A nanobody against a DUF1573 domain-containing protein

The target, a DUF1573 domain-containing protein from unclassified Alistipes: MHGSTDTLRFGRLGSGEIAVLRFQLENTSAKPLVILSTQRSCGCISLDHDAQPLAPGQARTLEMTFDSRGEYGWQLKRMDLILSGAQKPLRIFVEADIE

The starting nanobody (numbered sequentially, as is the target): EVQLVESGGGVVQPGGSLRLSCVASRISDDLYAMAWYRQTPGNQRDWLATIIYDGSTKYADSVKGRFTVSRDNAKNTVYLQMNSLRPEDTALYYCRDTLNSYWGQGTLVTVSS

Modelled complex:
Amino acid sequence: MHGSTDTLRFGRLGSGEIAVLRFQLENTSAKPLVILSTQRSCGCISLDHDAQPLAPGQARTLEMTFDSRGEYGWQLKRMDLILSGAQKPLRIFVEADIE
Amino acid sequence: EVQLVESGGGVVQPGGSLRLSCVASRISDDLYAMAWYRQTPGNQRDWLATIIYDGSTKYADSVKGRFTVSRDNAKNTVYLQMNSLRPEDTALYYCRDTLNSYWGQGTLVTVSS
């Protein structure tokens, strides 16, 4: 896993909007990579994933969904991906300005 | 579970200043994303300011230049410095852990002459 920053920036949303951002998860290791589970700081975010192994050197497009109902102002949320063979979760921050 | 306790509210004249504090009683993680809101009767809570883990801040236009959010991680405390207060700033002020969606109980600020 490699990334200089793991923040998905949804930008400006109206309260009540449900938004989706796509991003790449790349397996930079020599072994197959599996997303074992996710842990989120808020039910307002979700990540659709499966248990299909990601081969070494391959990347997969994932979709992060932000449901802005009941949220207001500048928000930062967290999604932790529990990955096979990793000692620490892959932490992804989710940022939005909700009006 | 996180418990947030606001303090520092009170009565102040227009043009005056107050500093609000929000103390987190238990945190397994640092104060990653903390925000201040306010509410007047019959209205939804208005967002005022957010501070995140790297010290970055953003403010609602209505308070920019007058309010400053800050934090002291050693004390698990977030502050809201309110300057140049106006009668329309009268409200119940809430601290929120926006990462985990926890609210404090609120502290009342009254600005009146």
């Amino acid at each position: 896993m490699h990334g200089s920053t793991d923040t998905l920036r949804f930008g400006r949303l109206g309260s009540g909007e449900i938004a989706v951002l796509r991003f790449q998860l790349e397996n930079t290791s020599a072994k197959p990579l599996v997303i074992l589970s996710t842990q989120r700081s808020c039910g307002c975010i979700s990540l659709d994933h499966d248990a299909q192994p990601l081969a070494p050197g391959q990347a997969r497009t994932l979709e992060m969904t932000f449901d802005s109902r009941g949220e207001y102002g500048w928000q930062l949320k967290r999604m932790d991906l529990i990955l096979s063979g990793a000692q620490k979760p892959l932490r992804i921050f989710v940022e939005a300005d909700i009006e | 579970e996180v418990q947030l306790v606001e303090s520092g509210g009170g009565v102040v004249q227009p043009g005056g200043s107050l500093r609000l504090s929000c103390v987190a009683s238990r945190i397994s993680d640092d104060l990653y994303a903390m925000a201040w809101y306010r509410q007047t009767p019959g209205n939804q809570r208005d967002w005022l300011a957010t501070i995140i883990y790297d010290g970055s801040t953003k403010y609602a236009d209505s308070v920019k230049g007058r309010f400053t959010v800050s934090r002291d991680n050693a004390k698990n405390t977030v502050y809201l410095q309110m300057n140049s207060l106006r009668p329309e700033d009268t409200a119940l002020y809430y601290c929120r852990d926006t990462l985990n969606s926890y609210w404090g109980q609120g502290t009342l600020v009254t600005v009146s002459s």

Every structure and binding outcome described here was predicted by computation, not measured.

Round 1. With phenylalanine in place of Tyr32 and serine in place of Leu99, the binder was predicted to hold the target less firmly. In CDR1, Phe32 lay against the target's Phe93 and Arg78 but lacked the hydroxyl that had bonded to Arg91. In CDR3, Ser99 kept a backbone hydrogen bond to target Ser41 but lost leucine's packing against Ser41, Lys77 and Arg78. Either loss could have been responsible.

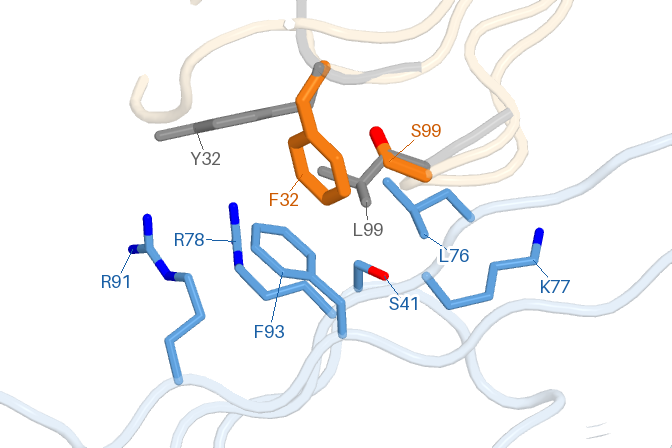
Phenylalanine for Tyr32 and serine for Leu99 near target Ser41, Arg78, Arg91 and Phe93, with old side chains gray, new ones orange and target residues blue. Throughout, dashed lines are the polar contacts of just the one model drawn; some don't hold up in repeat predictions, and the text doesn't count them.

Round 2. The computed effect of alanine in place of Thr50 and glycine in place of Arg96 was negative. Ala50, in CDR2, still touched target Trp74 but could not hydrogen-bond to its backbone, while Gly96, in CDR3, gave up a salt bridge to target Glu71. Other contacts also shifted, and the costs of the two substitutions could not be separated.

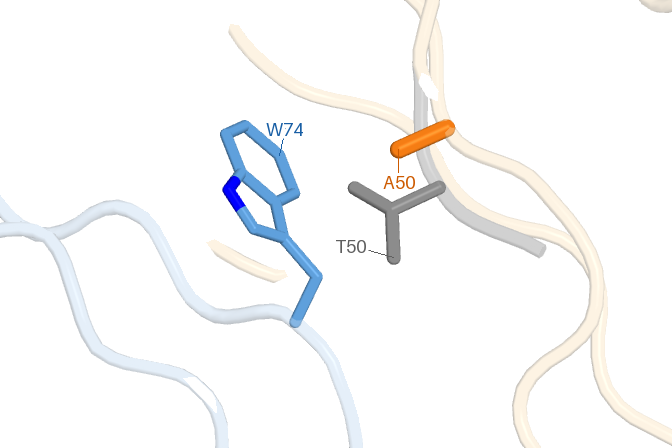
Alanine for Thr50 beside target Trp74.

Round 3. With lysine in place of Leu99, modelled binding suffered severely. Leucine had rested against the target's Ser41, Lys77 and Arg78, whereas the variant could not be placed reliably on the target. Repulsion between the new charge and those two basic residues was a plausible cause.

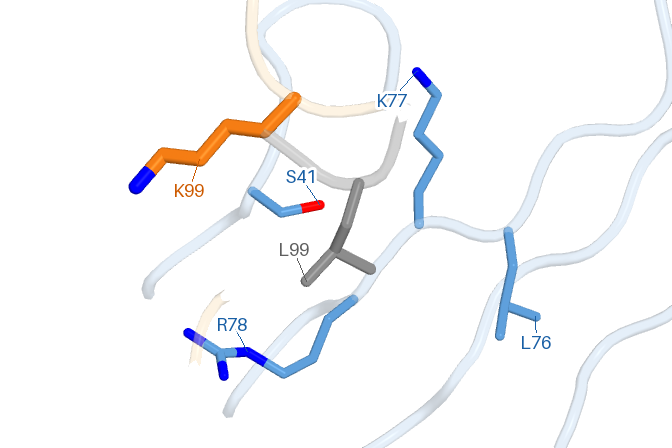
Lysine for Leu99 with target Ser41, Leu76, Lys77 and Arg78.

Round 4. In the mutant with phenylalanine in place of Tyr53, predicted binding was preserved. Either ring at this CDR2 position lay against the target's Leu76 and Phe93, suggesting that this nonpolar patch had little use for the hydroxyl. The parent sequence kept tyrosine.

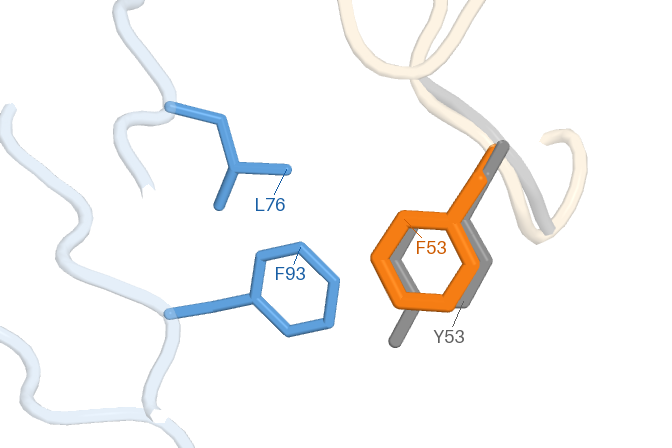
Phenylalanine for Tyr53 beside target Leu76 and Phe93.

Round 5. Against the parent sequence, the variant with glutamate in place of Asp29 was expected to bind about equally well. Aspartate, in CDR1, had formed a salt bridge with target Arg78, while the longer glutamate found no lasting partner. That bridge apparently contributed little. The substitution was not carried forward.

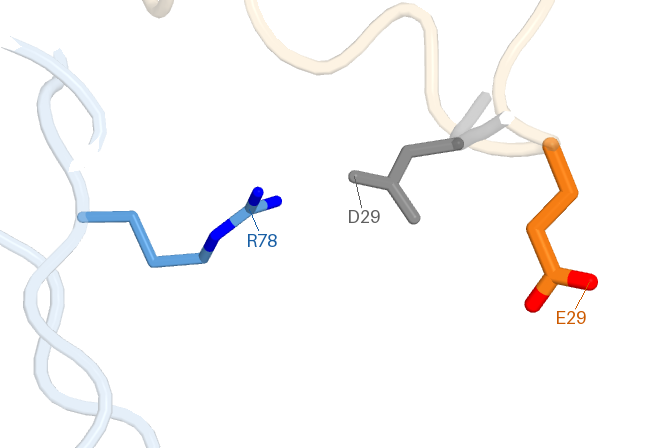
Glutamate for Asp29 with target Arg78.

Round 6. With tryptophan in place of Ile52, the binder was predicted to hold the target far less firmly. Isoleucine, in CDR2, had touched the target's Trp74 and Leu76; the indole met Trp74 and His2 instead, and binder Tyr53 lost contact with target Leu76 and Phe93. The bulky ring seemed to disrupt this hydrophobic cluster, and contacts gained elsewhere did not compensate.

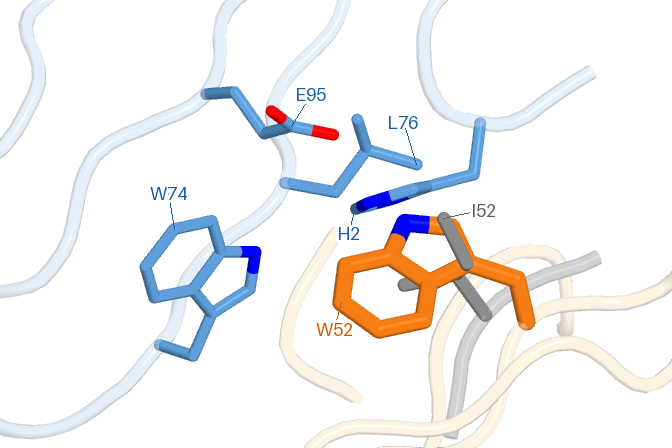
Tryptophan for Ile52 with target His2, Trp74, Leu76 and Glu95.

Round 7. Leucine in place of Tyr53 had a negative effect on computed binding. Tyrosine had covered the target's Leu76 and Phe93, but leucine made no persistent contact. Since phenylalanine had been tolerated, the position probably needed the reach and flat face of an aromatic ring.

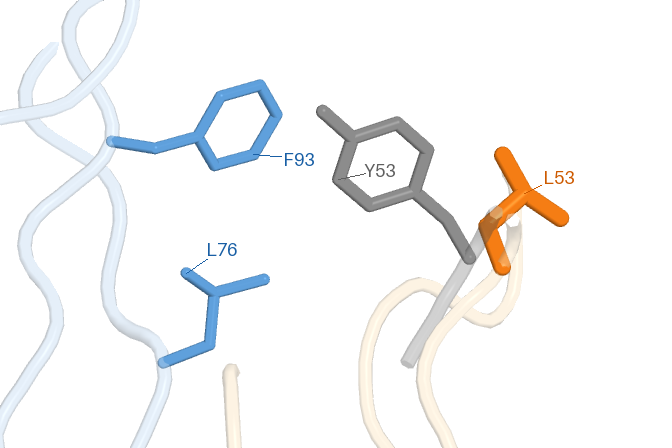
Leucine for Tyr53 with target Leu76 and Phe93.

Round 8. With tyrosine in place of Ser101, predicted binding suffered badly. The small CDR3 serine had hydrogen-bonded to target Lys77, whereas tyrosine leaned on target Glu71. A ring beside an acidic residue was probably a poor exchange for a polar partner to the lysine.

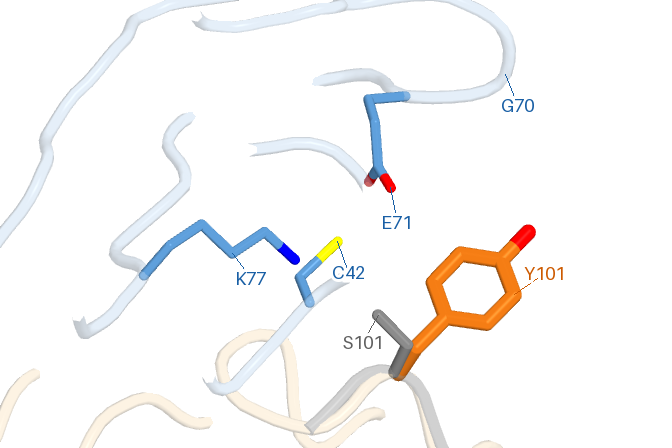
Tyrosine for Ser101 with target Cys42, Gly70, Glu71 and Lys77.

Round 9. In the mutant with arginine in place of Asn100, modelled binding was enhanced. Asparagine, in CDR3, had only grazed the target's Ser41 and Arg78, and arginine merely brushed Ser41, so the contacts did not explain the gain. Arg100 entered the parent sequence, until then unchanged.

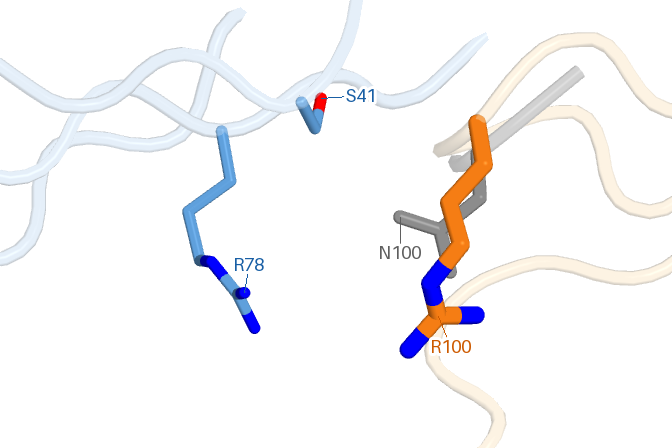
Arginine for Asn100 with target Ser41 and Arg78.

Round 10. Against the new parent sequence, the variant with lysine in place of Leu99 was predicted to be much the weaker binder. Leucine's contacts with target Ser41, Lys77 and Arg78 again gave way to a complex with no dependable arrangement, consistent with a positive charge being unwelcome here.

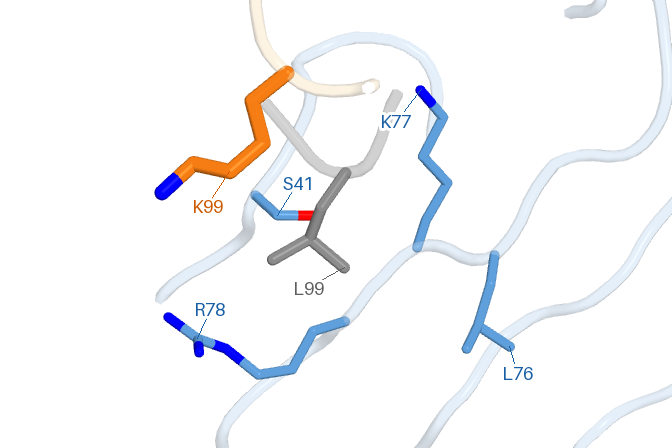
Lysine for Leu99 alongside target Ser41, Leu76, Lys77 and Arg78.

Round 11. With asparagine in place of Ala33 and glutamine in place of Thr98, the modelled binder held the target far less firmly. Asn33, in CDR1, scarcely met target Leu76, against which alanine had packed. Gln98, in CDR3, kept threonine's contacts and added a hydrogen bond to the backbone of target Trp74, but binder Thr50 lost its own bond there. Framework residues Gln44 and Trp47 also each lost a contact with target Tyr72. Either larger side chain might have unsettled the fit.

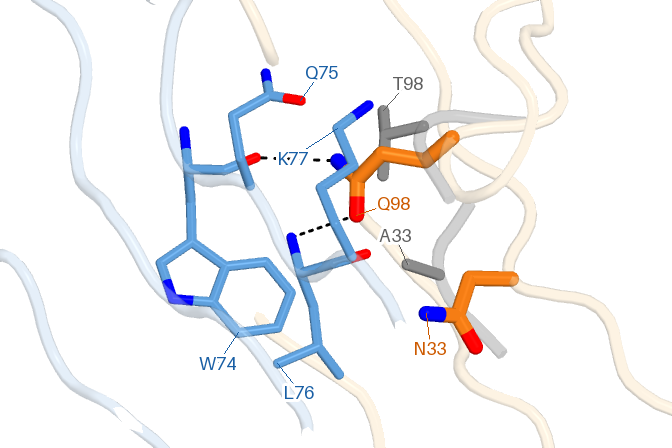
Asparagine for Ala33 and glutamine for Thr98 with target Trp74, Gln75, Leu76 and Lys77.

Round 12. The predicted effect of phenylalanine in place of Tyr53, now alongside Arg100, was neutral. The ring still met the target's Leu76 and Phe93, and binder Gln44 lost its packing against target Tyr72 at no evident cost. Tyrosine again stayed.

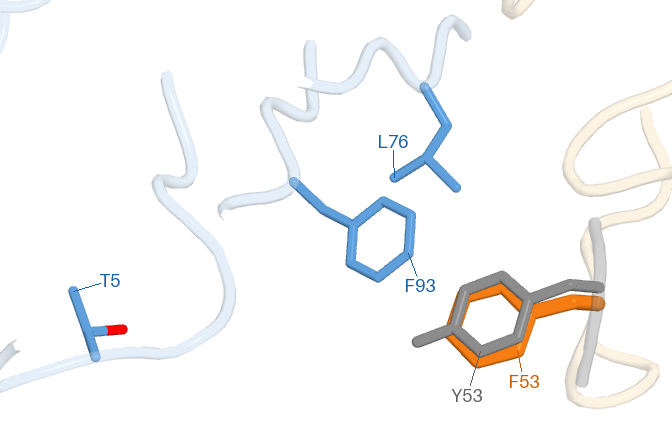
Phenylalanine for Tyr53 with target Thr5, Leu76 and Phe93.

Round 13. With asparagine in place of Thr98, computed binding improved. Asparagine retained the packing against target Gln75 and the backbone hydrogen bond to Lys77, and added hydrogen bonds to Gln75 and the Trp74 backbone. Binder Arg96 also gained a bond to target Gln75. A short amide, able both to donate and to accept, appeared well matched to this strand, and Asn98 joined the parent sequence.

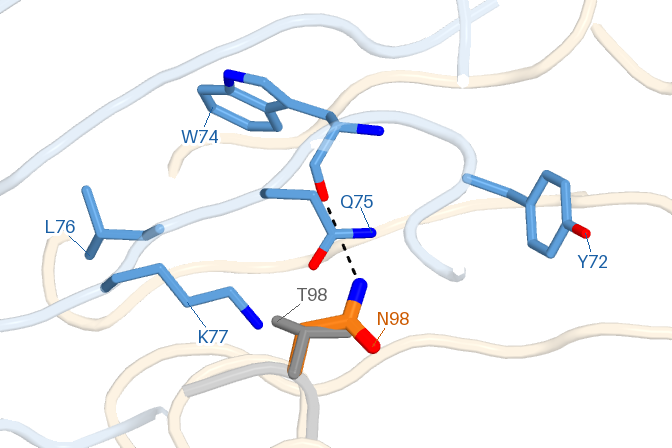
Asparagine for Thr98 with target Tyr72, Trp74, Gln75, Leu76 and Lys77.

Round 14. In the mutant with aspartate in place of Ser56 and serine in place of Arg100, predicted binding was greatly diminished. Asp56, in CDR2, lost serine's contact with target Trp74, while position 100 remained only marginally in touch with target Ser41. Binder Lys58 lost its salt bridge to target Asp97, and binder Arg96 its bond to target Gln75. The added negative charge may have disturbed pairing with the target's acidic residues, but removing the arginine could also have mattered.

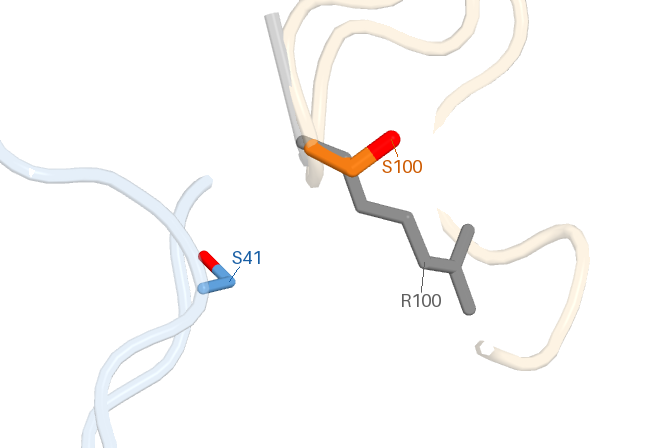
Serine for Arg100 with target Ser41.

Round 15. Against the parent sequence, the variant with leucine in place of Ile52 and threonine in place of Leu99 was expected to be the stronger binder. Leu52 preserved the contacts with target Trp74 and Leu76. Thr99 kept the backbone bond to target Ser41 and the packing against Lys77, and exchanged packing against Ser41 and Arg78 for contact with Leu76 and a hydrogen bond to its backbone. Binder Asp29 gained a salt bridge to target Arg91. The new polar contacts may have helped, though neither substitution was tested alone. Both were carried forward.

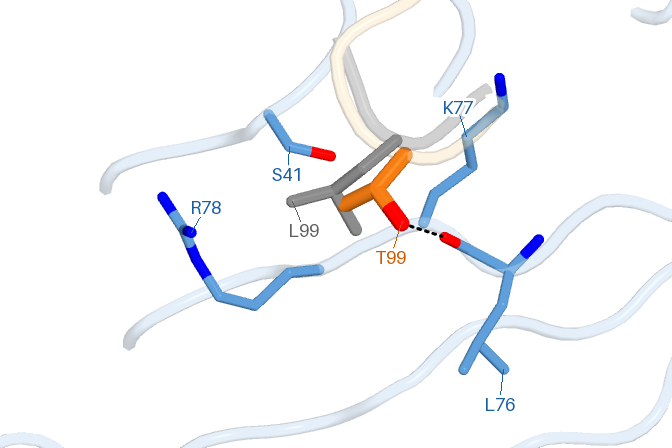
Threonine for Leu99 with target Ser41, Leu76, Lys77 and Arg78.

Round 16. With tryptophan in place of Tyr32, the binder was predicted to hold the target about as firmly. The indole stayed against target Phe93 but lost the hydrogen bond to Arg91. Either that bond was dispensable or the larger ring made up for it. The parent sequence retained tyrosine.

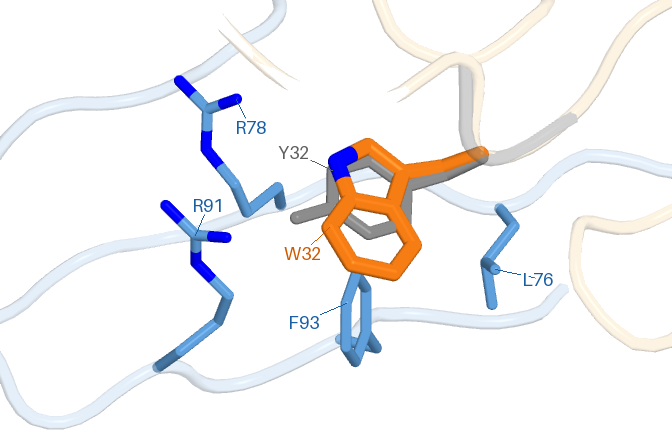
Tryptophan for Tyr32 with target Leu76, Arg78, Arg91 and Phe93.

Round 17. Aspartate in place of Ser101 had a neutral effect on modelled binding. The hydrogen bond to target Lys77 became a salt bridge and a contact with target Cys42 appeared, but the carboxylate also sat near target Glu71. Attraction and repulsion plausibly cancelled, and serine was kept.

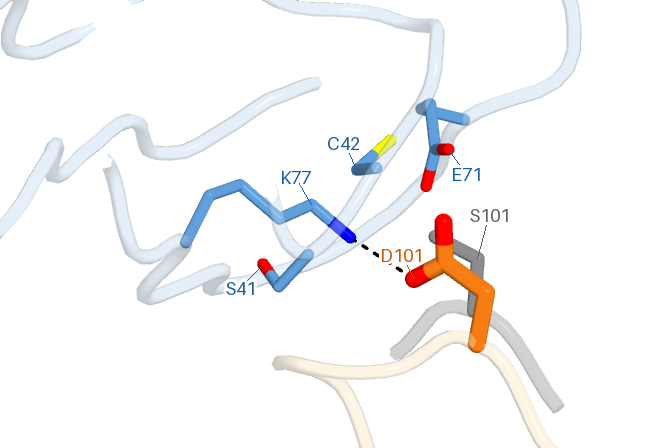
Aspartate for Ser101 with target Ser41, Cys42, Glu71 and Lys77.

Round 18. With tyrosine in place of Asn98, predicted binding suffered heavily. Asparagine had fitted against the target's Trp74, Gln75 and Lys77, whereas no credible binding geometry emerged with tyrosine. The ring was probably too large for a site so close to the target's backbone, and asparagine remained.

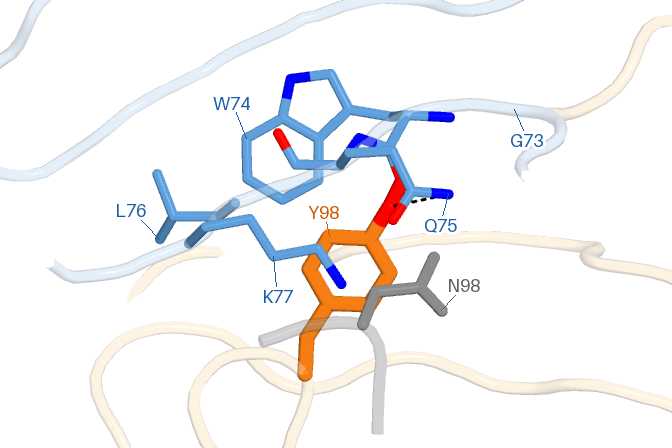
Tyrosine for Asn98 with target Gly73, Trp74, Gln75, Leu76 and Lys77.

The best design was that of round 15, carrying Leu52, Asn98, Thr99 and Arg100. It was predicted to bind far better than the starting nanobody, with a confidently modelled interface.

Its sequence: EVQLVESGGGVVQPGGSLRLSCVASRISDDLYAMAWYRQTPGNQRDWLATILYDGSTKYADSVKGRFTVSRDNAKNTVYLQMNSLRPEDTALYYCRDNTRSYWGQGTLVTVSS

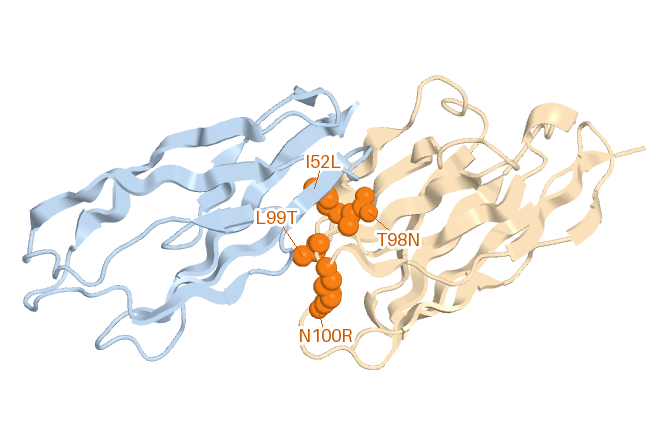
The whole final complex, with the target pale blue, the binder pale orange and the side chains that differ from the start as orange spheres.

The predictions favored a binder that engaged the target strand from Trp74 to Arg78 through both its backbone and its side chains. Compact polar residues, binder Thr50, Asn98 and Thr99, supplied hydrogen bonds to that backbone. The target's Trp74, Leu76 and Phe93 were well served by a medium aliphatic residue at binder position 52 and aromatic rings at 32 and 53, supported by Ala33, Trp47 and Ser56. Around this core, binder Tyr37 and Gln44 bonded to target Tyr72, and binder Lys58 and Arg96 paired with target Asp97 and Glu71, respectively. Position 101 suited a small polar partner for target Lys77, and arginine was favored at 100 for no evident structural reason.

The predictions argued against bulky rings at binder positions 52, 98 and 101, lysine at 99 and leucine at 53. Less certainly, because they were tested only in pairs, they also discouraged removing the polar groups at 50 and 96, enlarging Ala33 and placing an acid at 56.